# Fitting a minibinder to a TerB family protein

The site on this TerB family tellurite resistance protein from Olleya is largely helical, with leucine, isoleucine and alanine set among lysines and glutamates. A binder, here an 85-residue minibinder of three helices, therefore meets nonpolar and charged groups side by side.

Target sequence: MSNSTNLQQQLYQNLGKLFYAIAMSDGVVENSEIEALKKAVHNLWNNSKDAVVMVDAFHWLNDDREYTSEQCFKSFTQFKKANQDLFSEEIKKKIKDTAIAIASSFAKTNKSELLLLAKLEIELNKD

Starting binder: SSELKKAYKEIKEELKKIRKEIEKAKKNKSKDLKKLKKHVEFLIIIFKMLVEDHKNSDDEDDNEEDLEMFEELLQMLNDLLAMIQ

Predicted complex (target, then binder):
């Protein structure tokens, strides 16, 4: 029970890293991207205690600013590779829908975000 | 630009792997072909957006090499989709 709960928190912490990587991909996190994440947590992740952990991790990274988009994305992919059983098709769909919502949250999606979405799709398709 | 070239090379290698997966799925008549089709279609959407964004950009840093990379990857994706259909 405690290992399962801890692993679930790690999942959502690493999702926070992923979504921060997307939002920070061009070096600036917009308020609209923060609001898109919060909206997705409510609408797609049911605002559960565990899902709020991803918002907390995002805010911590955004406040800290010590980690790059690339570092955060790499950290996420390392976690996913080590914990593939956590990434059901339902979870993968929610991850992609959330990433798209963040990337689409301001007037124009940029090359950095689009490339990161492509890399995310490729990563989630790997076994 | 250096990060773009790294991403391009990585994505290109992954598309070569997807090609092999499509060939295997067709030979085995696997249900995986439907999943591969959706995967390729999603990537096509992204690279169409990358090409369109680059062509419509007034950005002074528009790089013809970047457009060539995106167009090559999009062509590879269209070829993969044709193999599935």
């Amino acid at each position: 029970m405690s290992n399962s709960t801890n692993l679930q928190q790690q999942l959502y912490q690493n999702l926070g890293k992923l979504f921060y990587a997307i939002a920070m991909s061009d070096g600036v996190v917009e308020n609209s991207e923060i609001e898109a994440l919060k909206k997705a947590v409510h609408n797609l992740w049911n605002n559960s205690k565990d899902a709020v952990v991803m918002v907390d991790a995002f805010h911590w990274l955004n406040d800290d600013r010590e980690y790059t988009s690339e570092q955060c994305f790499k950290s996420f992919t390392q976690f996913k590779k080590a914990n593939q059983d956590l990434f059901s098709e339902e979870i993968k769909k929610k991850i992609k829908d959330t990433a798209i919502a963040i990337a689409s949250s301001f007037a124009k999606t940029n090359k950095s975000e689009l490339l990161l979405l492509a890399k995310l799709e490729i990563e989630l398709n790997k076994d | 630009s250096s990060e773009l070239k790294k991403a391009y090379k990585e994505i290109k290698e992954e598309l070569k792997k997807i090609r092999k997966e499509i060939e295997k799925a067709k030979k085995n008549k696997s249900k995986d072909l439907k999943k591969l089709k959706k995967h390729v279609e999603f990537l096509i959407i992204i690279f169409k957006m990358l090409v369109e964004d680059h062509k419509n950009s007034d950005d002074e840093d528009d790089n013809e090499e970047d457009l060539e990379m995106f167009e090559e990857l999009l062509q590879m994706l269209n070829d993969l989709l044709a193999m599935i259909q």

Every structure, gain, loss and tie described here is a computational estimate, not a measurement. Each variant is built on the template, the best design so far, and all replacements are in the binder.

## 1. I11Y/H39Q/I46T

Ile11, in binder helix 1, rests on target Ile122. In helix 2, His39 hydrogen-bonds to target Glu121 and Asn125, and Ile46 covers target Leu114, Leu117 and Ala118. The predicted affinity of I11Y/H39Q/I46T comes out far behind the template's.

Tyr11 bonds to the target backbone, but Gln39 lacks the histidine's hydrogen bonds and Thr46 loses target Leu117. Either loss could contribute, as could the tyrosine's bulk.

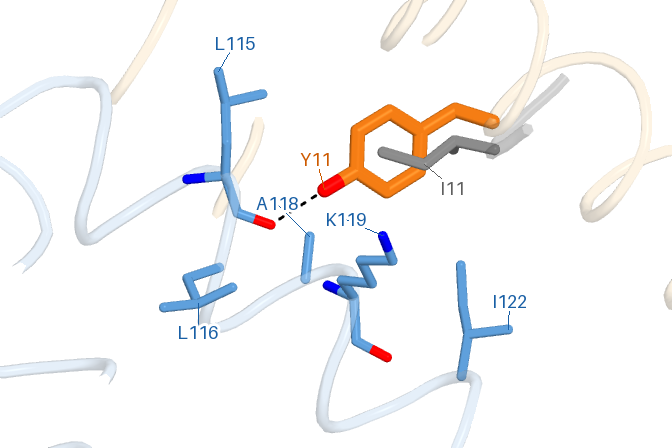
I11Y near target Leu115, Ala118, Lys119 and Ile122, with the old side chain gray, the new one orange and target residues blue. Dashes in these pictures mark polar contacts in a single prediction; the description keeps to bonds found in a majority of the models.

## 2. I11A

This replacement shortens the binder side chain lying against target Ile122. Due to I11A, the modelled interaction is undermined. Ala11 makes no lasting contact, probably because a methyl group cannot span the gap.

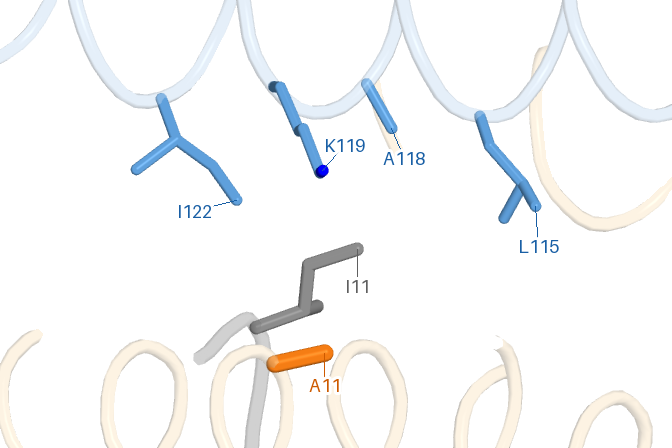
I11A beside target Leu115, Ala118, Lys119 and Ile122.

## 3. L50A

Leu50, in binder helix 2, contacts target Lys111, Leu114 and Leu115. Relative to the template, L50A makes the predicted interaction neither stronger nor weaker. Ala50 only grazes Leu114, so the leucine's packing appears dispensable. A tie leaves the template unchanged.

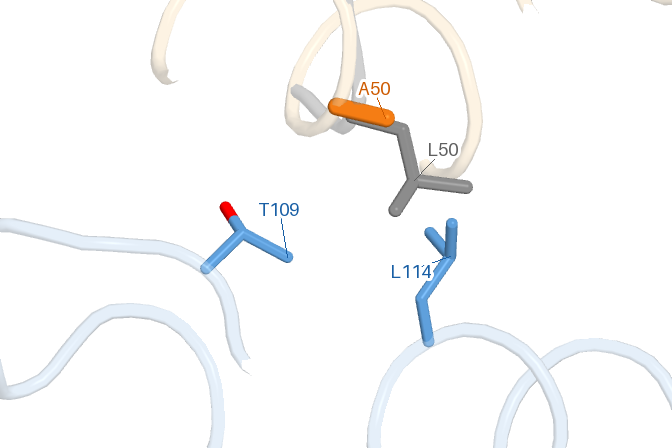
L50A near target Thr109 and Leu114, with the old binder overlaid on the new pose.

## 4. F70Y

Phe70, in binder helix 3, leans on target Lys111. The F70Y variant is predicted to bind about as tightly as the template. Tyr70 just brushes target Lys111 and Leu115, suggesting that close ring packing matters little here.

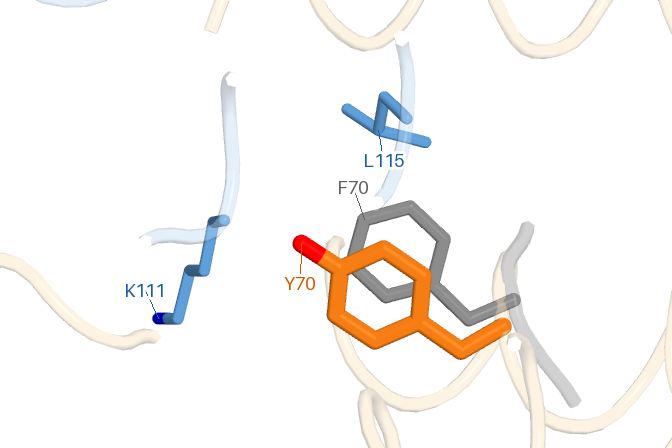
F70Y beside target Lys111 and Leu115.

## 5. I46Y

The binder is altered by I46Y, where isoleucine meets target Leu114, Leu117 and Ala118. Its modelled grip is thereby loosened.

Tyr46 loses Leu114, while binder Leu4 and Phe42 part from target Leu115 and Ile100, respectively. The large ring probably fits this patch poorly and disturbs packing elsewhere.

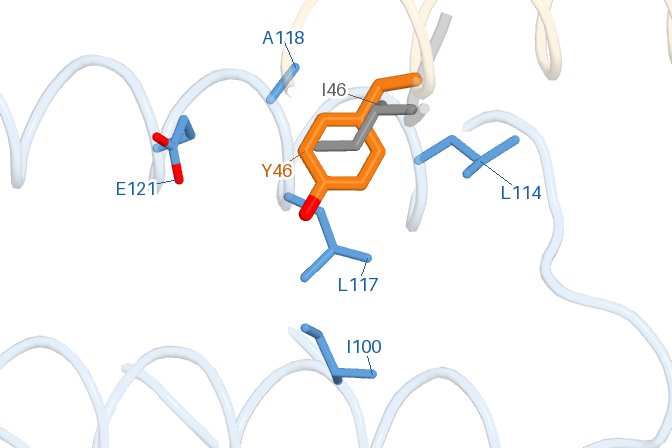
I46Y among target Ile100, Leu114, Leu117, Ala118 and Glu121.

## 6. I11V/L36I/H39S

Binder Ile11 contacts target Ile122, Leu36 in helix 2 skims target Asn125, and His39 bonds to target Glu121 and Asn125. The computed affinity of I11V/L36I/H39S, set against the template, comes out about even.

Ser39 preserves the hydrogen bonds, Val11 retains a faint touch on Ile122, and Ile36 has no stable partner. A small hydroxyl can apparently stand in for histidine in this combination.

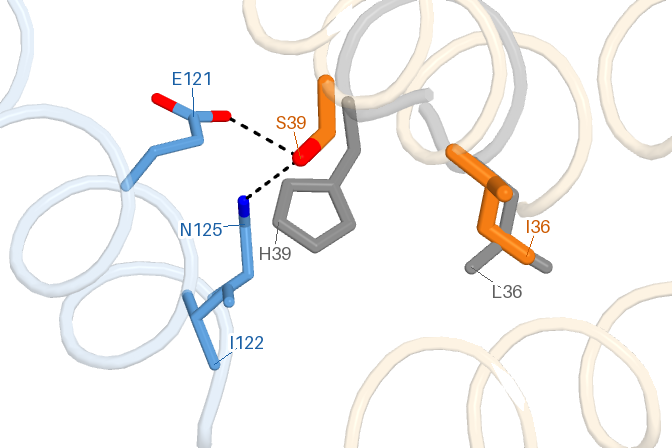
H39S and L36I near target Glu121, Ile122 and Asn125.

## 7. E52S

Glu52, in binder helix 2, has no persistent target contact. Under E52S, the predicted interaction is essentially undisturbed. Ser52 also stays clear of the target, which likely explains why the charge can go.

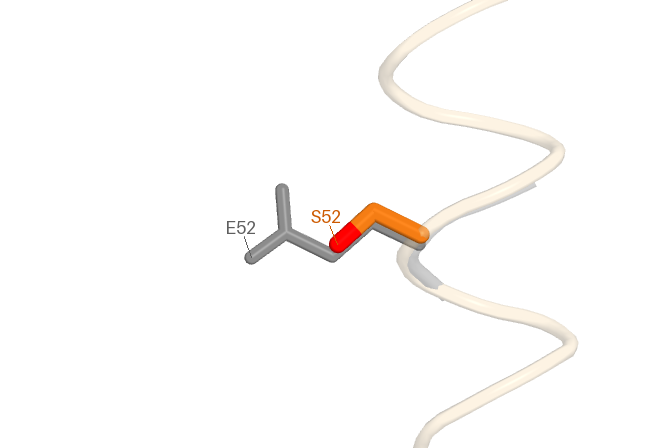
E52S, with no target residue near enough to draw.

## 8. K6E/E14K/L36W

Binder Glu14, in helix 1, lies on target Ile122 and forms a salt bridge with target Lys126. Binder Lys6 and Leu36 graze target Glu70 and Asn125, respectively. Relative to the template, K6E/E14K/L36W makes the computed interaction weaker.

Lys14 now faces Lys126 with a like charge, and binder Ile11 slips off Ile122, while Glu6 and Trp36 make little or no contact. Turning attraction into repulsion is a plausible cause, though it is not isolated.

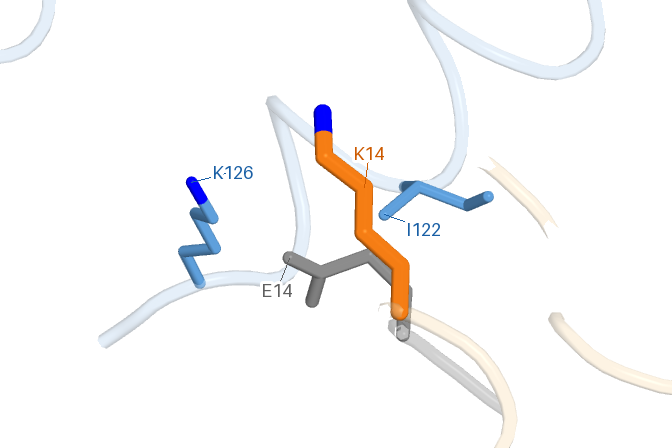
E14K beside target Ile122 and Lys126.

## 9. H39E

Binder His39 touches target Ile122 as well as bonding to target Glu121 and Asn125. The H39E variant is predicted to bind far more tightly than the template, and takes its place.

Glu39 rests against Asn125 without those hydrogen bonds. Nearby, binder Lys35 gains contact with Asn125 and a salt bridge to target Asp127, and binder Ile11 reaches target Lys119. A small reseating may help, but the contacts do not readily explain so large a gain.

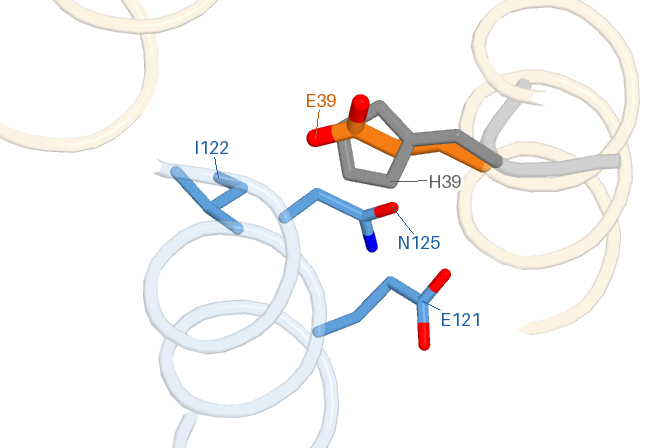
H39E near target Glu121, Ile122 and Asn125.

## 10. I11R/F42Y/F47M

Binder Ile11 now contacts target Lys119. In helix 2, Phe42 covers target Ile100 and Glu121, and Phe47 covers target Leu115 and Ala118. The binder is altered by I11R/F42Y/F47M, and its predicted grip is greatly loosened.

The variant cannot be placed reliably, so its contacts are unknown. Arginine near Lys119 and disrupted aromatic packing are only possible explanations.

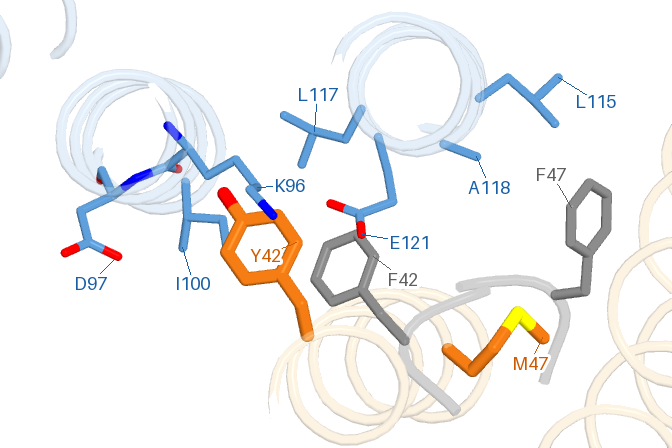
F42Y and F47M with target residues including Ile100, Leu115, Ala118 and Glu121.

## 11. E3M/L50R/D61P

Glu3, in binder helix 1, sits near the like charge of target Glu70. Leu50 contacts target Lys111, Leu114 and Leu115, and Asp61, in a binder loop, has no regular partner. The expected affinity of E3M/L50R/D61P comes out far behind the template's.

Met3 grazes Glu70 and Pro61 stays clear. Arg50 brings positive charge beside Lys111, which loses its hydrogen bond to binder His54, and binder Met49 leaves Leu114. Since alanine is tolerated at position 50, added charge or bulk is a likelier cause than the missing leucine.

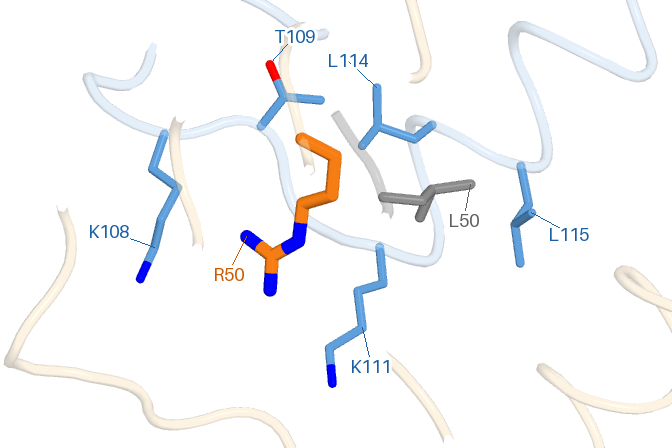
L50R among target Lys108, Thr109, Lys111, Leu114 and Leu115.

## 12. E14D/E39K/F42Y

Binder Glu14 pairs with target Lys126, Glu39 touches target Asn125, and Phe42 covers target Ile100 and Glu121. Due to E14D/E39K/F42Y, the modelled interaction is severely undermined.

Asp14 and Tyr42 keep the old contacts. Lys39 touches Glu121 and Asn125, but binder Lys35 loses target Asn125 and Asp127. The charge reversal may displace this neighboring lysine, although a cost from the other replacements, such as burying the tyrosine hydroxyl, remains possible.

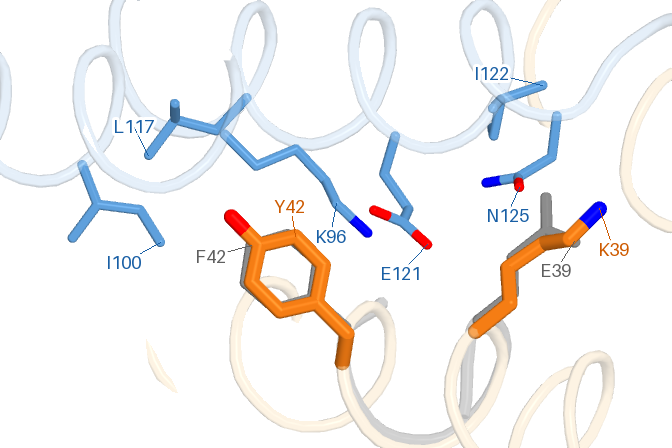
F42Y and E39K with target residues including Lys96, Ile100, Glu121 and Asn125.

## 13. E3F/I45S/K55L

Binder Glu3 lies near target Glu70, while Ile45 and Lys55 in helix 2 make no sustained contact. Relative to the template, E3F/I45S/K55L makes the predicted interaction stronger, and all three replacements join H39E in the template.

Phe3 settles on target Ser112, Leu115 and Leu116, whereas Ser45 and Leu55 remain off the interface. Exchanging repulsion for nonpolar packing is the likely benefit, though E3F is not tested alone.

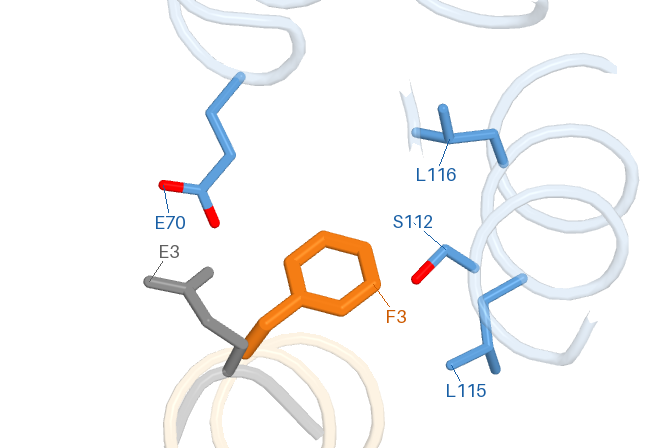
E3F near target Glu70, Ser112, Leu115 and Leu116.

## 14. I46Q

Binder Ile46 now rests on target Leu114 and Leu117. The I46Q variant is computed to bind far less tightly than the template.

Gln46 scarcely reaches either leucine, and binder Phe3 loses target Leu115. An amide probably suits this greasy patch poorly. Together with the tyrosine and threonine variants, this suggests a preference for a compact hydrocarbon.

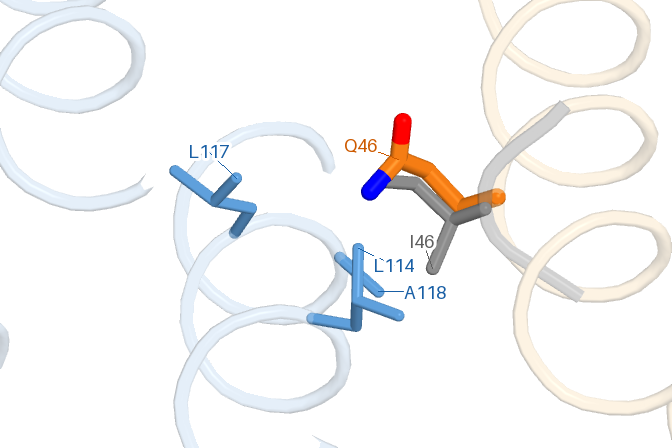
I46Q beside target Leu114, Leu117 and Ala118.

## 15. L4F/L50K/D53E

Binder Leu4 and Leu50 both contact target Lys111 and Leu115, with Leu50 also on target Leu114. Asp53, in helix 2, brushes target Thr109 and Lys111. The binder is altered by L4F/L50K/D53E, and its expected grip is loosened.

Phe4 keeps its partners, Lys50 retains Leu114 and bonds to the Thr109 backbone, and Glu53 meets target Lys108. However, binder Phe3 loses Leu115 and binder Ile11 loses target Ile122. These helix 1 losses may outweigh the new contacts.

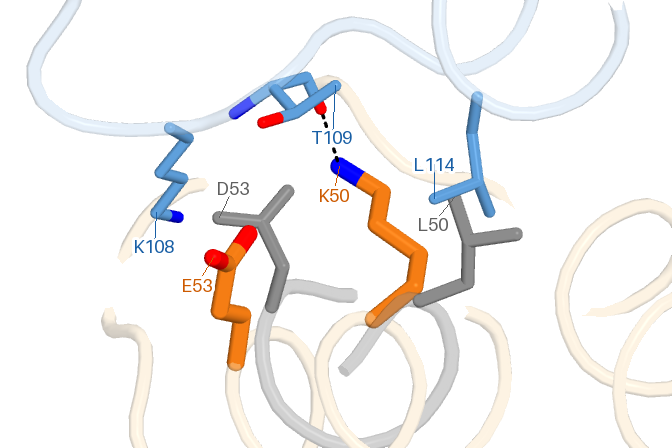
L50K and D53E near target Lys108, Thr109 and Leu114, with the old binder overlaid on the new pose.

## 16. E10R/M49I/D66H

Each binder helix takes a replacement: Glu10 forms a salt bridge with target Lys119, Met49 lies on target Leu114, and Asp66 skims target Lys111. The predicted affinity of E10R/M49I/D66H comes out far behind the template's.

No trustworthy arrangement of the complex emerges. Repulsion between Arg10 and Lys119 is a reasonable guess, without contacts to confirm it.

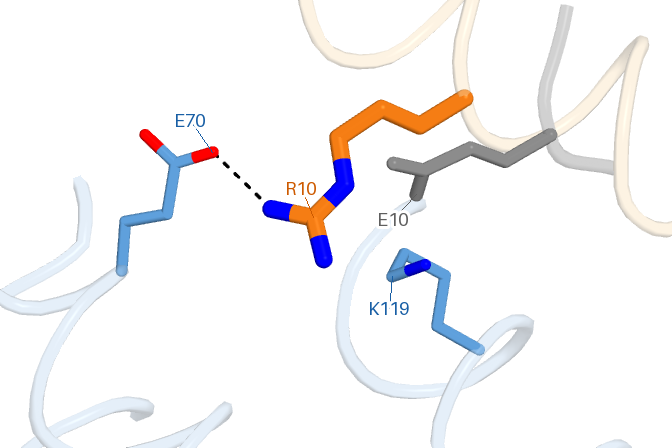
E10R with target Glu70 and Lys119.

## 17. L4T/I18L/L43Y

In binder helix 1, Leu4 contacts target Lys111 and Leu115, and Ile18 grazes target Ile122. Leu43, in helix 2, sits among target Ala118, Glu121 and Ile122. Due to L4T/I18L/L43Y, the computed interaction is badly undermined.

Tyr43 keeps those neighbors and bonds to the Ile122 backbone, but binder Phe42 loses target Ile100. Thr4 retains only Leu115, and Leu18 falls out of contact. Crowding at 43 and thinner packing at 4 may both contribute.

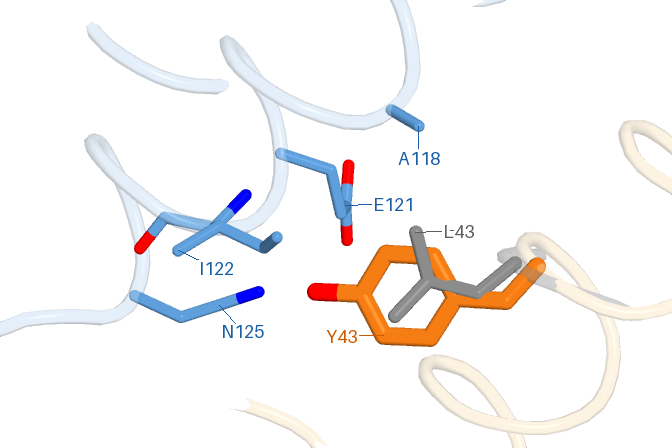
L43Y among target Ala118, Glu121, Ile122 and Asn125.

## 18. F70Y

Binder Phe70 still leans on target Lys111 in the updated template. F70Y makes the predicted interaction neither appreciably stronger nor weaker, and is not kept. Tyr70 touches Lys111 lightly and binder Asp53 meets target Thr109, so position 70 again appears tolerant.

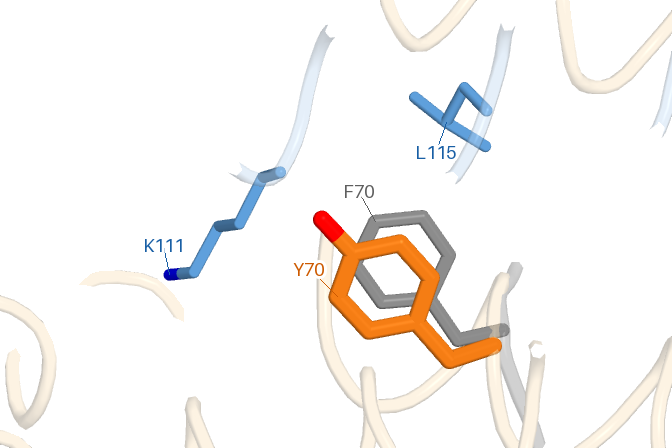
F70Y near target Lys111 and Leu115.

## What this target wants

The best design is variant 13, carrying E3F/H39E/I45S/K55L. It is predicted to bind far better than the start, and its interface is modelled with confidence.

Final binder: SSFLKKAYKEIKEELKKIRKEIEKAKKNKSKDLKKLKKEVEFLISIFKMLVEDHLNSDDEDDNEEDLEMFEELLQMLNDLLAMIQ

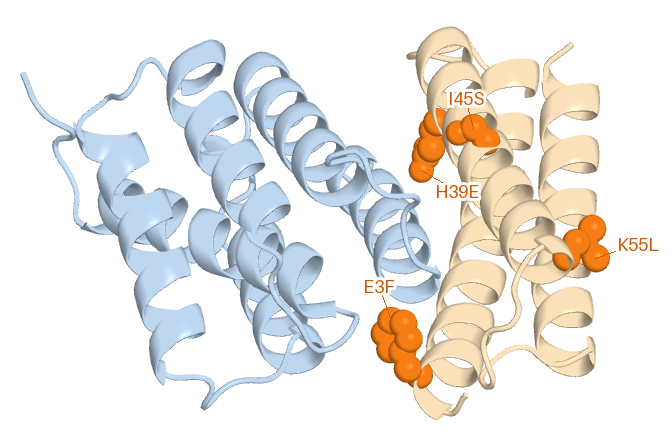
The final complex, with the target pale blue, the binder pale orange and side chains that differ from the start as orange spheres.

The predictions favor a nonpolar face, built from binder Phe42, Leu43, Ile46 and Phe47, against target Ile100 and the helix from Leu114 to Ile122. Binder Ile11 and Phe3 extend that face along helix 1. Single replacements give the clearest support for a compact hydrophobic side chain at 46 and more reach than alanine at 11, while the aromatic at 3 is supported only in combination.

Around this face, the models favor glutamate at binder position 39, beside target Asn125. They also appear to favor acids at 10 and 14, opposite target Lys119 and Lys126. Binder positions 50, 52 and 70 tolerate alanine, serine and tyrosine, respectively.

The predictions argue against polar or bulky side chains at binder position 46. Less certainly, because the replacements come in groups, they disfavor tyrosine at 42 or 43 and positive charge at 10, 11, 14, 39 or 50, along this lysine-rich site. Added hydrogen bonds are a poor guide to predicted affinity when nonpolar packing is lost alongside them.